An arginine stood out at this site: a long, positively charged side chain on a helix face rich in alanine, next to a strand whose backbone was open to a partner. It belonged to our target, a DUF6894 family protein from Methylobacterium.

Here is the target's sequence: MKRDLVEPSIGKQMQRFYFDVQNDEAETDHVGVLCRDLDGVRACAVRTAACIAAEEAALRSHYHIIIIVRNEDGQTVFKTSLHIASV

And here is the starting minibinder, 66 residues long: PPGEIRVFEATRYVRVRHGGLVVELRNTYTLRSEDPSEELLERFRRAVLADARRQARAVARALAAQ

The structures and effects on binding were all computed rather than measured, so any of them may be mistaken. At the outset, the binder's second strand paired with the target's strand from Val77 to Val87, and its helix lay against the target's helix. Each trial was made from, and compared with, the best design so far, which I'll call the parent sequence.

## Trial 1: Arg26Val

We began on the binder's pairing strand, where Arg26, hydrogen-bonded through its backbone to target Ser81, became valine. The prediction hardly moved, and the parent sequence stayed. Valine made the same bond, which suggested that the backbone mattered more here than the side chain.

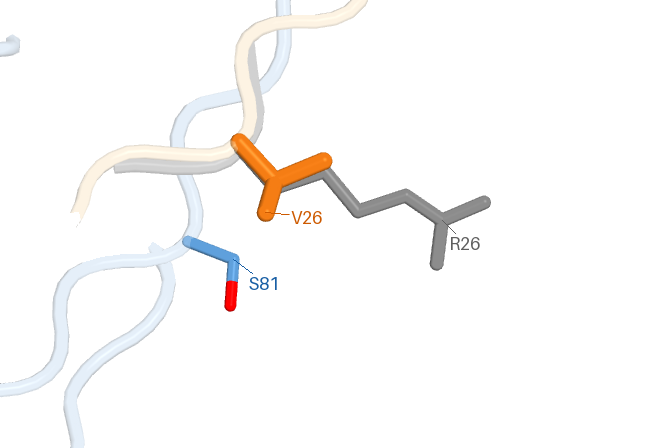
Arg26Val beside target Ser81, with the old side chain in gray, the new one in orange and the target residue in blue. Here and below, any dashes link polar atoms that lie close in one sampled model; the text goes by what most predictions agree on, which may be fewer bonds.

## Trial 2: Leu25Ile and Asn27Thr

On either side of that position, binder Leu25 had touched target Val46 and Leu82, while binder Asn27 lay against target Phe78 and hydrogen-bonded to Thr80. With isoleucine and threonine there, the design was far less likely to bind, by the model, and could not be placed reliably on the target. Both newcomers branch close to the backbone and may have fitted poorly, but there were no contacts to check.

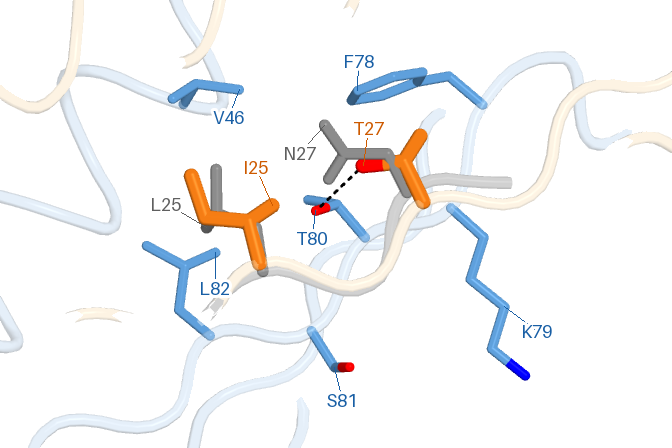
Leu25Ile and Asn27Thr among target Val46, Phe78, Thr80 and Leu82.

## Trial 3: Arg26Val and Gln55Ile

Arg26Val returned, now with isoleucine replacing Gln55 on the binder's helix. That glutamine had touched target Val46 and hydrogen-bonded to the backbone of target Arg42. The pair came out ahead in the prediction and became the parent sequence. Ile55 rested against both target residues, and Val26 kept its backbone bond. Since Arg26Val alone had changed little, I'd infer that a nonpolar side chain beside target Val46 was worth more than the lost hydrogen bond.

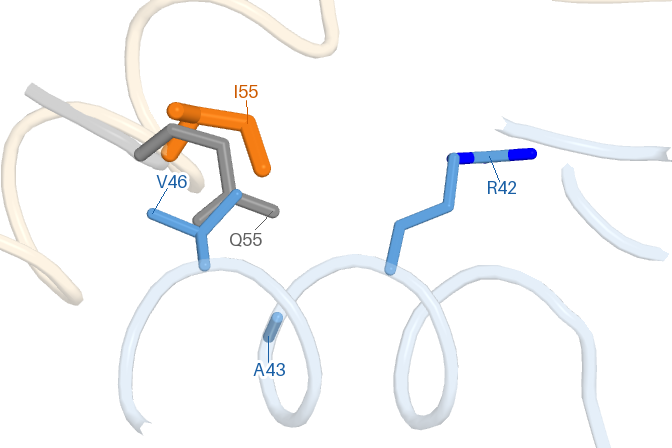
Gln55Ile with target Arg42, Ala43 and Val46.

## Trial 4: Val23Ile and Val26Arg

Binder Val23, which touched target Leu82 and Ile84, grew to isoleucine, and Val26, opposite target Ser81, reverted to arginine. This was a poorer predicted binder. Ile23 reached only target Ile84, and binder Leu21, Leu25 and Tyr29 also lost contacts. Position 26 had seemed tolerant, so the extra bulk at 23 may have disturbed the strand's fit.

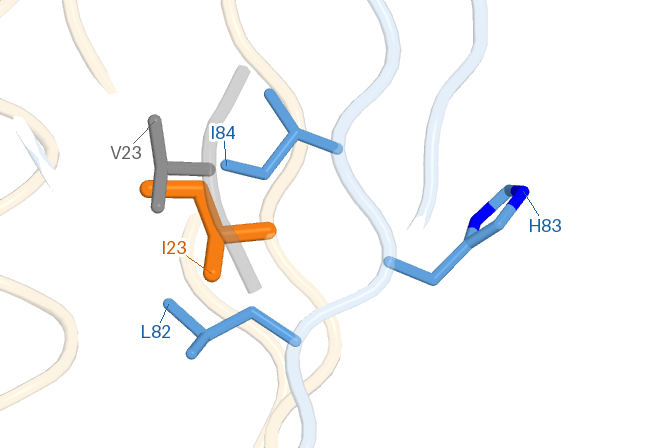
Val23Ile beside target Leu82, His83 and Ile84.

## Trial 5: Val26Arg and Arg61Glu

The same reversion came with glutamate replacing Arg61, a binder helix residue with no lasting target contact. The calculation found little difference, and neither replacement was kept. Arg26 held the backbone bond, and Glu61 formed a salt bridge with target Arg47. Such a bridge may earn little when water competes for both charges.

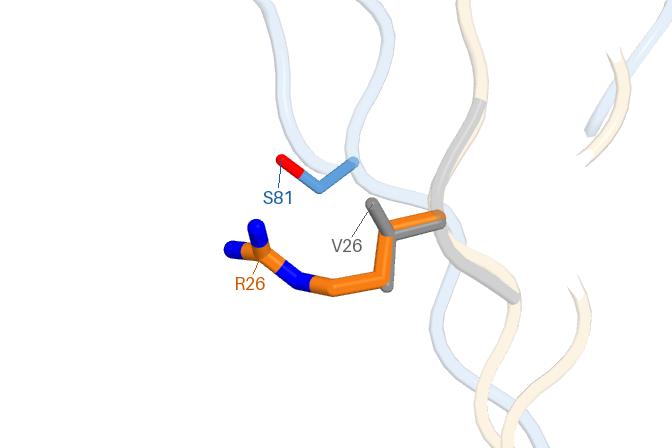
Val26Arg opposite target Ser81.

## Trial 6: Thr28Phe and Ala62Met

Here two binder residues were enlarged: Thr28, whose backbone paired with target Lys79, and Ala62, which touched target Arg47 from the helix. The calculation disfavored the result. Phe28 added side-chain contact with Lys79 and Met62 reached target Ala50, but binder Ile55 left target Arg42 and binder Gln66 left target Ala54. Perhaps the added bulk nudged the helix, though either replacement could have been responsible.

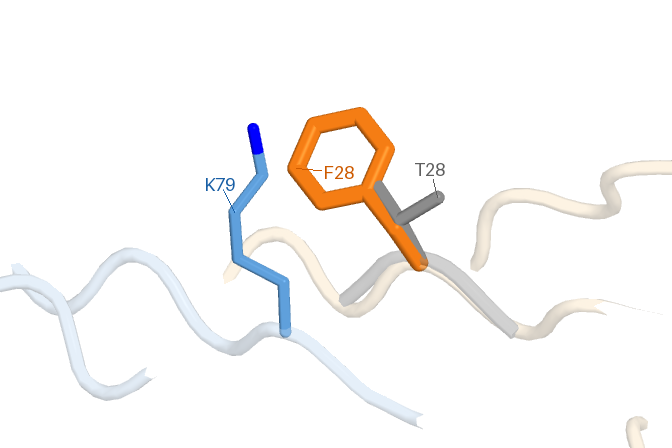
Thr28Phe next to target Lys79.

## Trial 7: Ala58Val

Ala58, on the binder's helix, had only grazed target Ala43 and Arg47. With valine in its place, the design was more likely to bind, by the model, and took over as the parent sequence. Val58 settled against target Val46 and Arg47. Its extra methyl groups probably filled space between the helices, outweighing the loss of binder Ile55's contact with target Arg42.

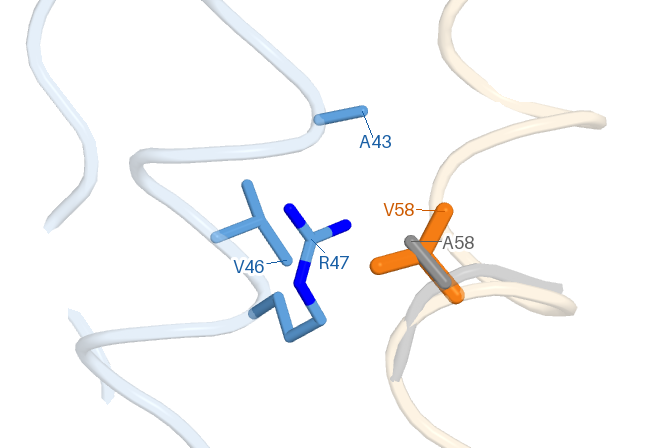
Ala58Val with target Ala43, Val46 and Arg47.

## Trial 8: Arg54Glu and Val58Ala

Next, binder Arg54, salt-bridged to target Asp39, became glutamate, while Val58, against target Val46 and Arg47, returned to alanine. This variant fell far behind in the prediction. Glu54 bridged to target Arg42 instead, Ala58 kept only Val46, and the binder's strand lost nonpolar contacts. Undoing the valine presumably cost something, and a negative charge near target Asp39 may have cost more.

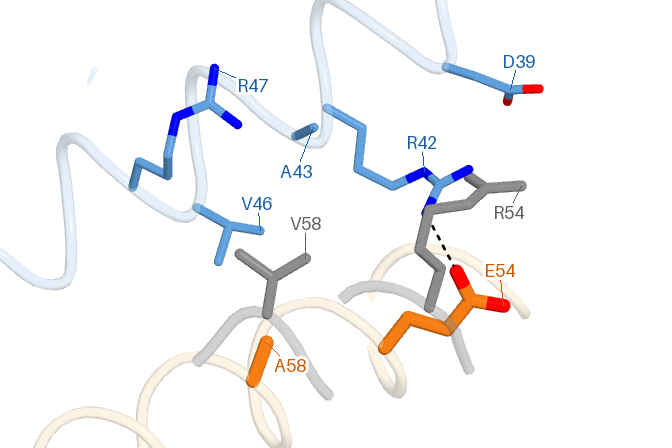
Arg54Glu and Val58Ala with target Asp39, Arg42, Val46 and Arg47.

## Trial 9: Arg17Gln and Leu25Phe

Arg17, on the binder's first strand, had just brushed target Val87, and binder Leu25 sat against target Val46 and Leu82. Replacing them with glutamine and phenylalanine gave a much poorer predicted binder. Gln17 made no lasting contact. Phe25 kept leucine's partners, but binder Val58 lost target Val46. I suspect the ring crowded that shared space, although it was never tried alone.

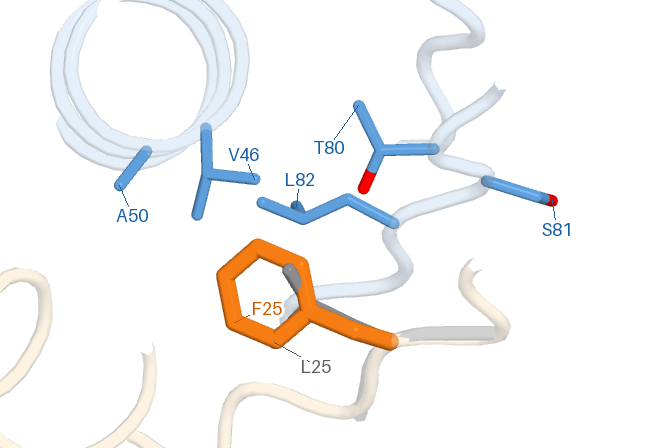
Leu25Phe among target Val46, Ala50 and Leu82.

## Trial 10: Asn27His

Histidine replaced binder Asn27, the neighbor of target Phe78 and hydrogen-bond partner of Thr80. The two designs came out about level in the prediction, so asparagine stayed. His27 preserved both interactions and also reached target Arg42. However, the binder shifted, and its Leu21, Val23 and Leu25 lost contacts, so gains and losses may have cancelled.

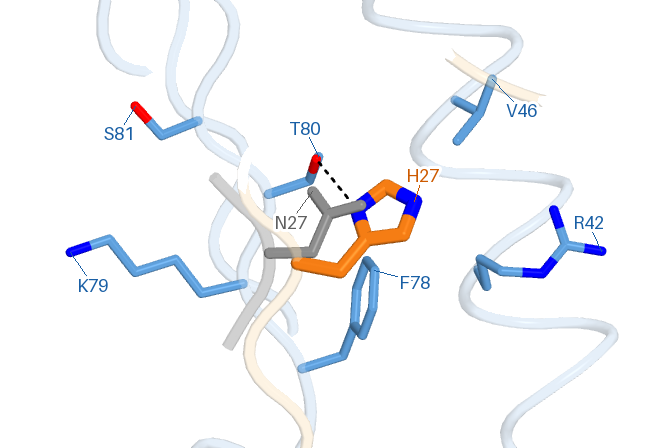
Asn27His with target Arg42, Phe78 and Thr80.

## Trial 11: Arg17Ala and Thr30Val

Binder Arg17, at the fringe of target Val87, became alanine. Binder Thr30, which both touched target Val77 and paired with its backbone, became valine. By the model, this design was less likely to bind. Ala17 had no steady partner, while Val30 kept threonine's interactions and added target Thr76. Those local contacts didn't explain the decline, though packing lost at binder positions 21 to 23 might have contributed.

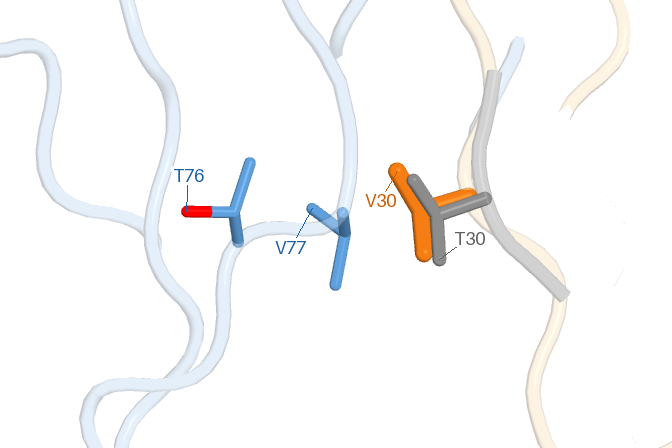
Thr30Val beside target Thr76 and Val77.

## Trial 12: Glu24Pro and Gln66Arg

Proline replaced binder Glu24, whose backbone paired with target His83, and arginine replaced the terminal Gln66, which touched target Ala54. The calculation strongly disfavored this pair and found no dependable arrangement for the complex. Proline was the likelier cause, since it lacks the amide hydrogen that strand pairing uses and restricts the backbone's shape.

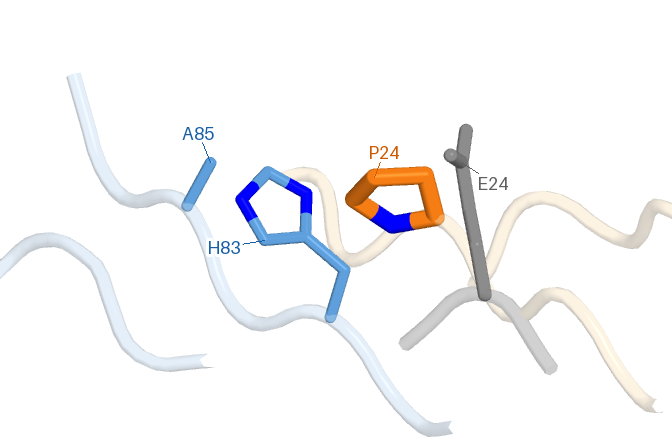
Glu24Pro with target His83 and Ala85.

## Trial 13: Asn27Ala and Thr30Ser

This trial shortened two binder side chains: Asn27, against target Phe78 and Thr80, and Thr30, against target Val77. The design came out far behind in the prediction. Ala27 only skimmed target Lys79 and Thr80, Ser30 scarcely reached Val77, and the binder shifted, losing packing further along its strand. Together, these side chains apparently helped to seat it.

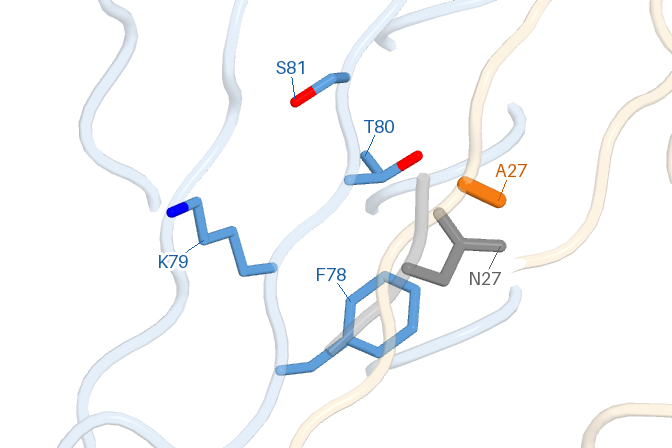
Asn27Ala along target Phe78, Lys79, Thr80 and Ser81.

## Trial 14: Glu24Arg and Thr28Ile

Binder Glu24 and Thr28, backbone partners of target His83 and Lys79, became arginine and isoleucine. The design was about as likely to bind as before, by the model, and the parent sequence stood. The backbone bonds survived, and Ile28 also leaned on Lys79. Even a charge reversal seemed acceptable at position 24, provided the strands still paired.

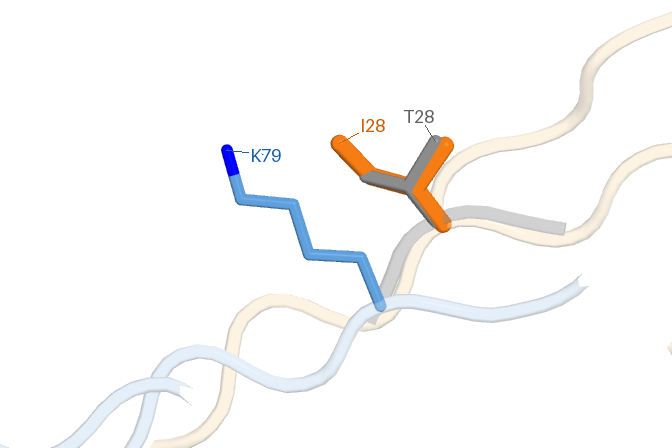
Thr28Ile next to target Lys79.

## Trial 15: Arg32Glu and Gln66Leu

At the end of the binder's pairing strand, Arg32 had touched target Gln75 and hydrogen-bonded to the backbone of Thr76. It became glutamate, while binder Gln66, against target Ala54, became leucine. Predicted binding was much poorer. Both new residues kept their packing partners, but the hydrogen bond disappeared, as did binder Val58's contact with target Val46. Glutamate's side chain cannot donate to a backbone carbonyl, a plausible cause that this pair couldn't establish.

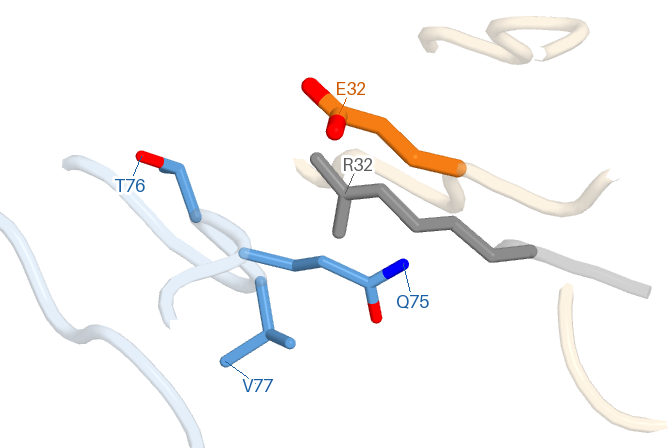
Arg32Glu with target Gln75, Thr76 and Val77.

## Trial 16: Leu21Phe and Tyr29Leu

Binder Leu21, against target Ile84 and Ser86, became phenylalanine, and binder Tyr29, against target Arg42 and Phe78, became leucine. The calculation favored this design, making it the parent sequence. Phe21 lay on target Ile84, and Leu29 on target Leu38 and Phe78.

The binder also shifted, giving up some packing by Val23 and Leu25. On its helix, Arg43 gained a salt bridge to target Asp39, Phe44 met target Phe78, and Asp51 escaped the like charge of target Asp39. The smaller residue at 29 may have let the helix approach, but the credit belonged to the pair.

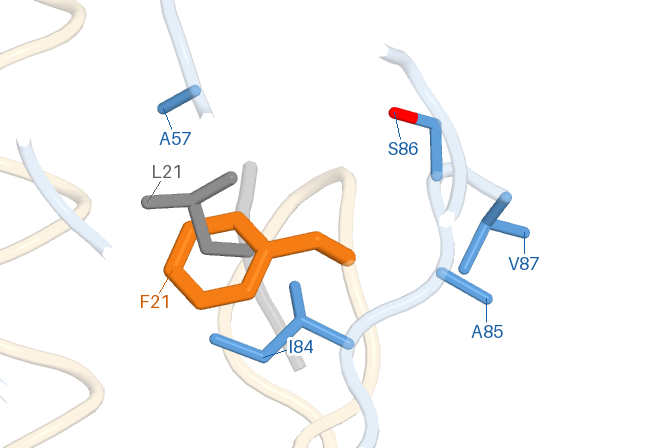
Leu21Phe among target Ala57, Ile84 and Ser86.

## Trial 17: Asp51Glu

Binder Asp51 now formed a salt bridge with target Arg42 and touched Val46. Glutamate offered the same charge on a side chain one carbon longer. By the model, it made the design far less likely to bind. Glu51 touched Arg42 without bridging and sat near the negative charge of target Asp39, which lost its bridge to binder Arg43. The extra length seemed to carry the charge from attraction into repulsion.

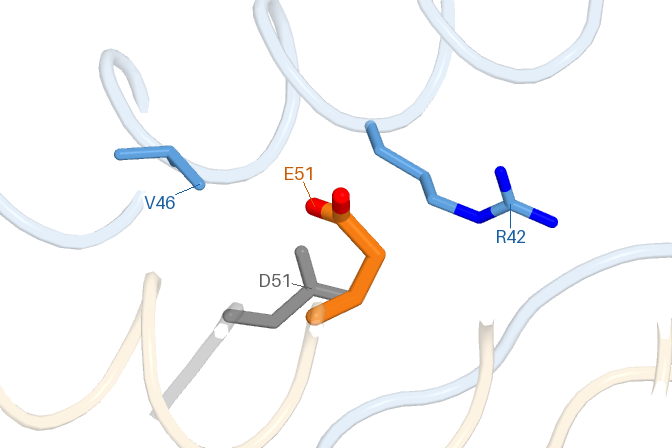
Asp51Glu with target Arg42 and Val46, the old binder laid onto the new pose.

## Trial 18: Val26Pro and Leu63Lys

Binder Val26, paired with the backbone of target Ser81, became proline, and Leu63, which touched target Ala57 from the binder's helix, became lysine. The variant was heavily disfavored by the calculation, with no trustworthy placement on the target. Position 26 had accepted arginine and valine, so proline plausibly broke the pairing they shared. A charge against nonpolar Ala57 could also have hurt.

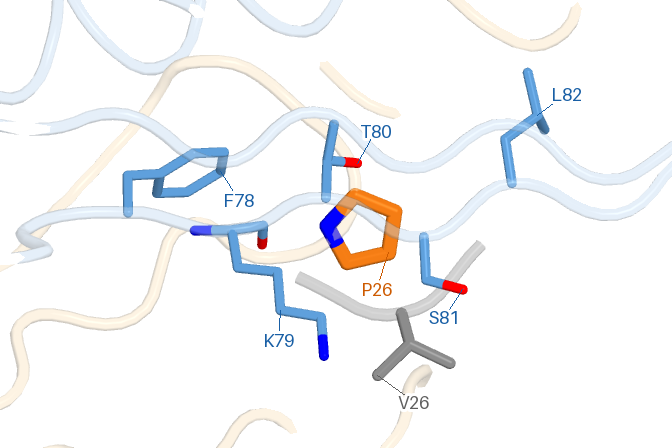
Val26Pro along target Phe78 to Leu82, the variant laid onto the earlier design's pose.

## What the predictions favored

The best design came from trial 16 and was a far better predicted binder than the start, with a confidently modelled interface. It carried Leu21Phe, Arg26Val, Tyr29Leu, Gln55Ile and Ala58Val.

Here is its sequence: PPGEIRVFEATRYVRVRHGGFVVELVNTLTLRSEDPSEELLERFRRAVLADARRIARVVARALAAQ

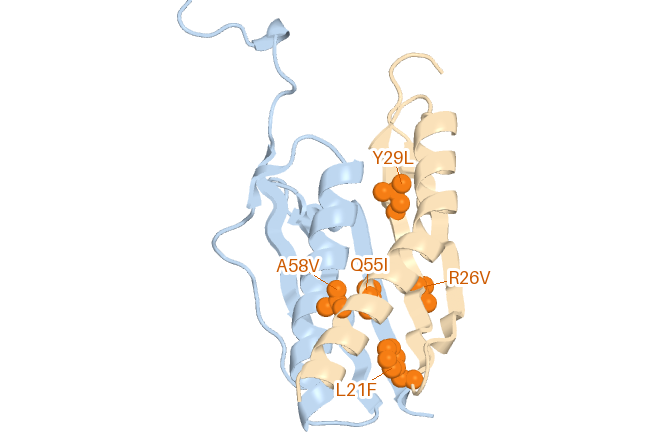
The whole final complex, with the target in pale blue, the binder in pale orange and the side chains that differ from the start as orange spheres.

So what did this target want? The predictions favored an unbroken binder strand, paired through the backbone at the even positions from 20 to 30. Positions 24 and 26 tolerated quite different side chains. The best design held phenylalanine at 21 and valine at 23 against target Ile84, leucine at 25 against target Leu82, and leucine at 29 against target Leu38 and Phe78. Binder position 27 suited a hydrogen-bonding residue, asparagine or histidine, with threonine retained at 30 and arginine at 32.

On the binder's helix, the predictions favored modest nonpolar side chains, isoleucine at 55 and valine at 58, facing the target's valine and alanines. They also favored precisely placed charges: binder Asp51 toward target Arg42, and binder Arg43 toward target Asp39.

The clearest thing to avoid was the longer acid at 51. From paired replacements, and so less certainly, the predictions also argued against proline in the pairing strand, more bulk at 23, reshaping Leu25, trimming 27 and 30, and negative charges at 32 or 54.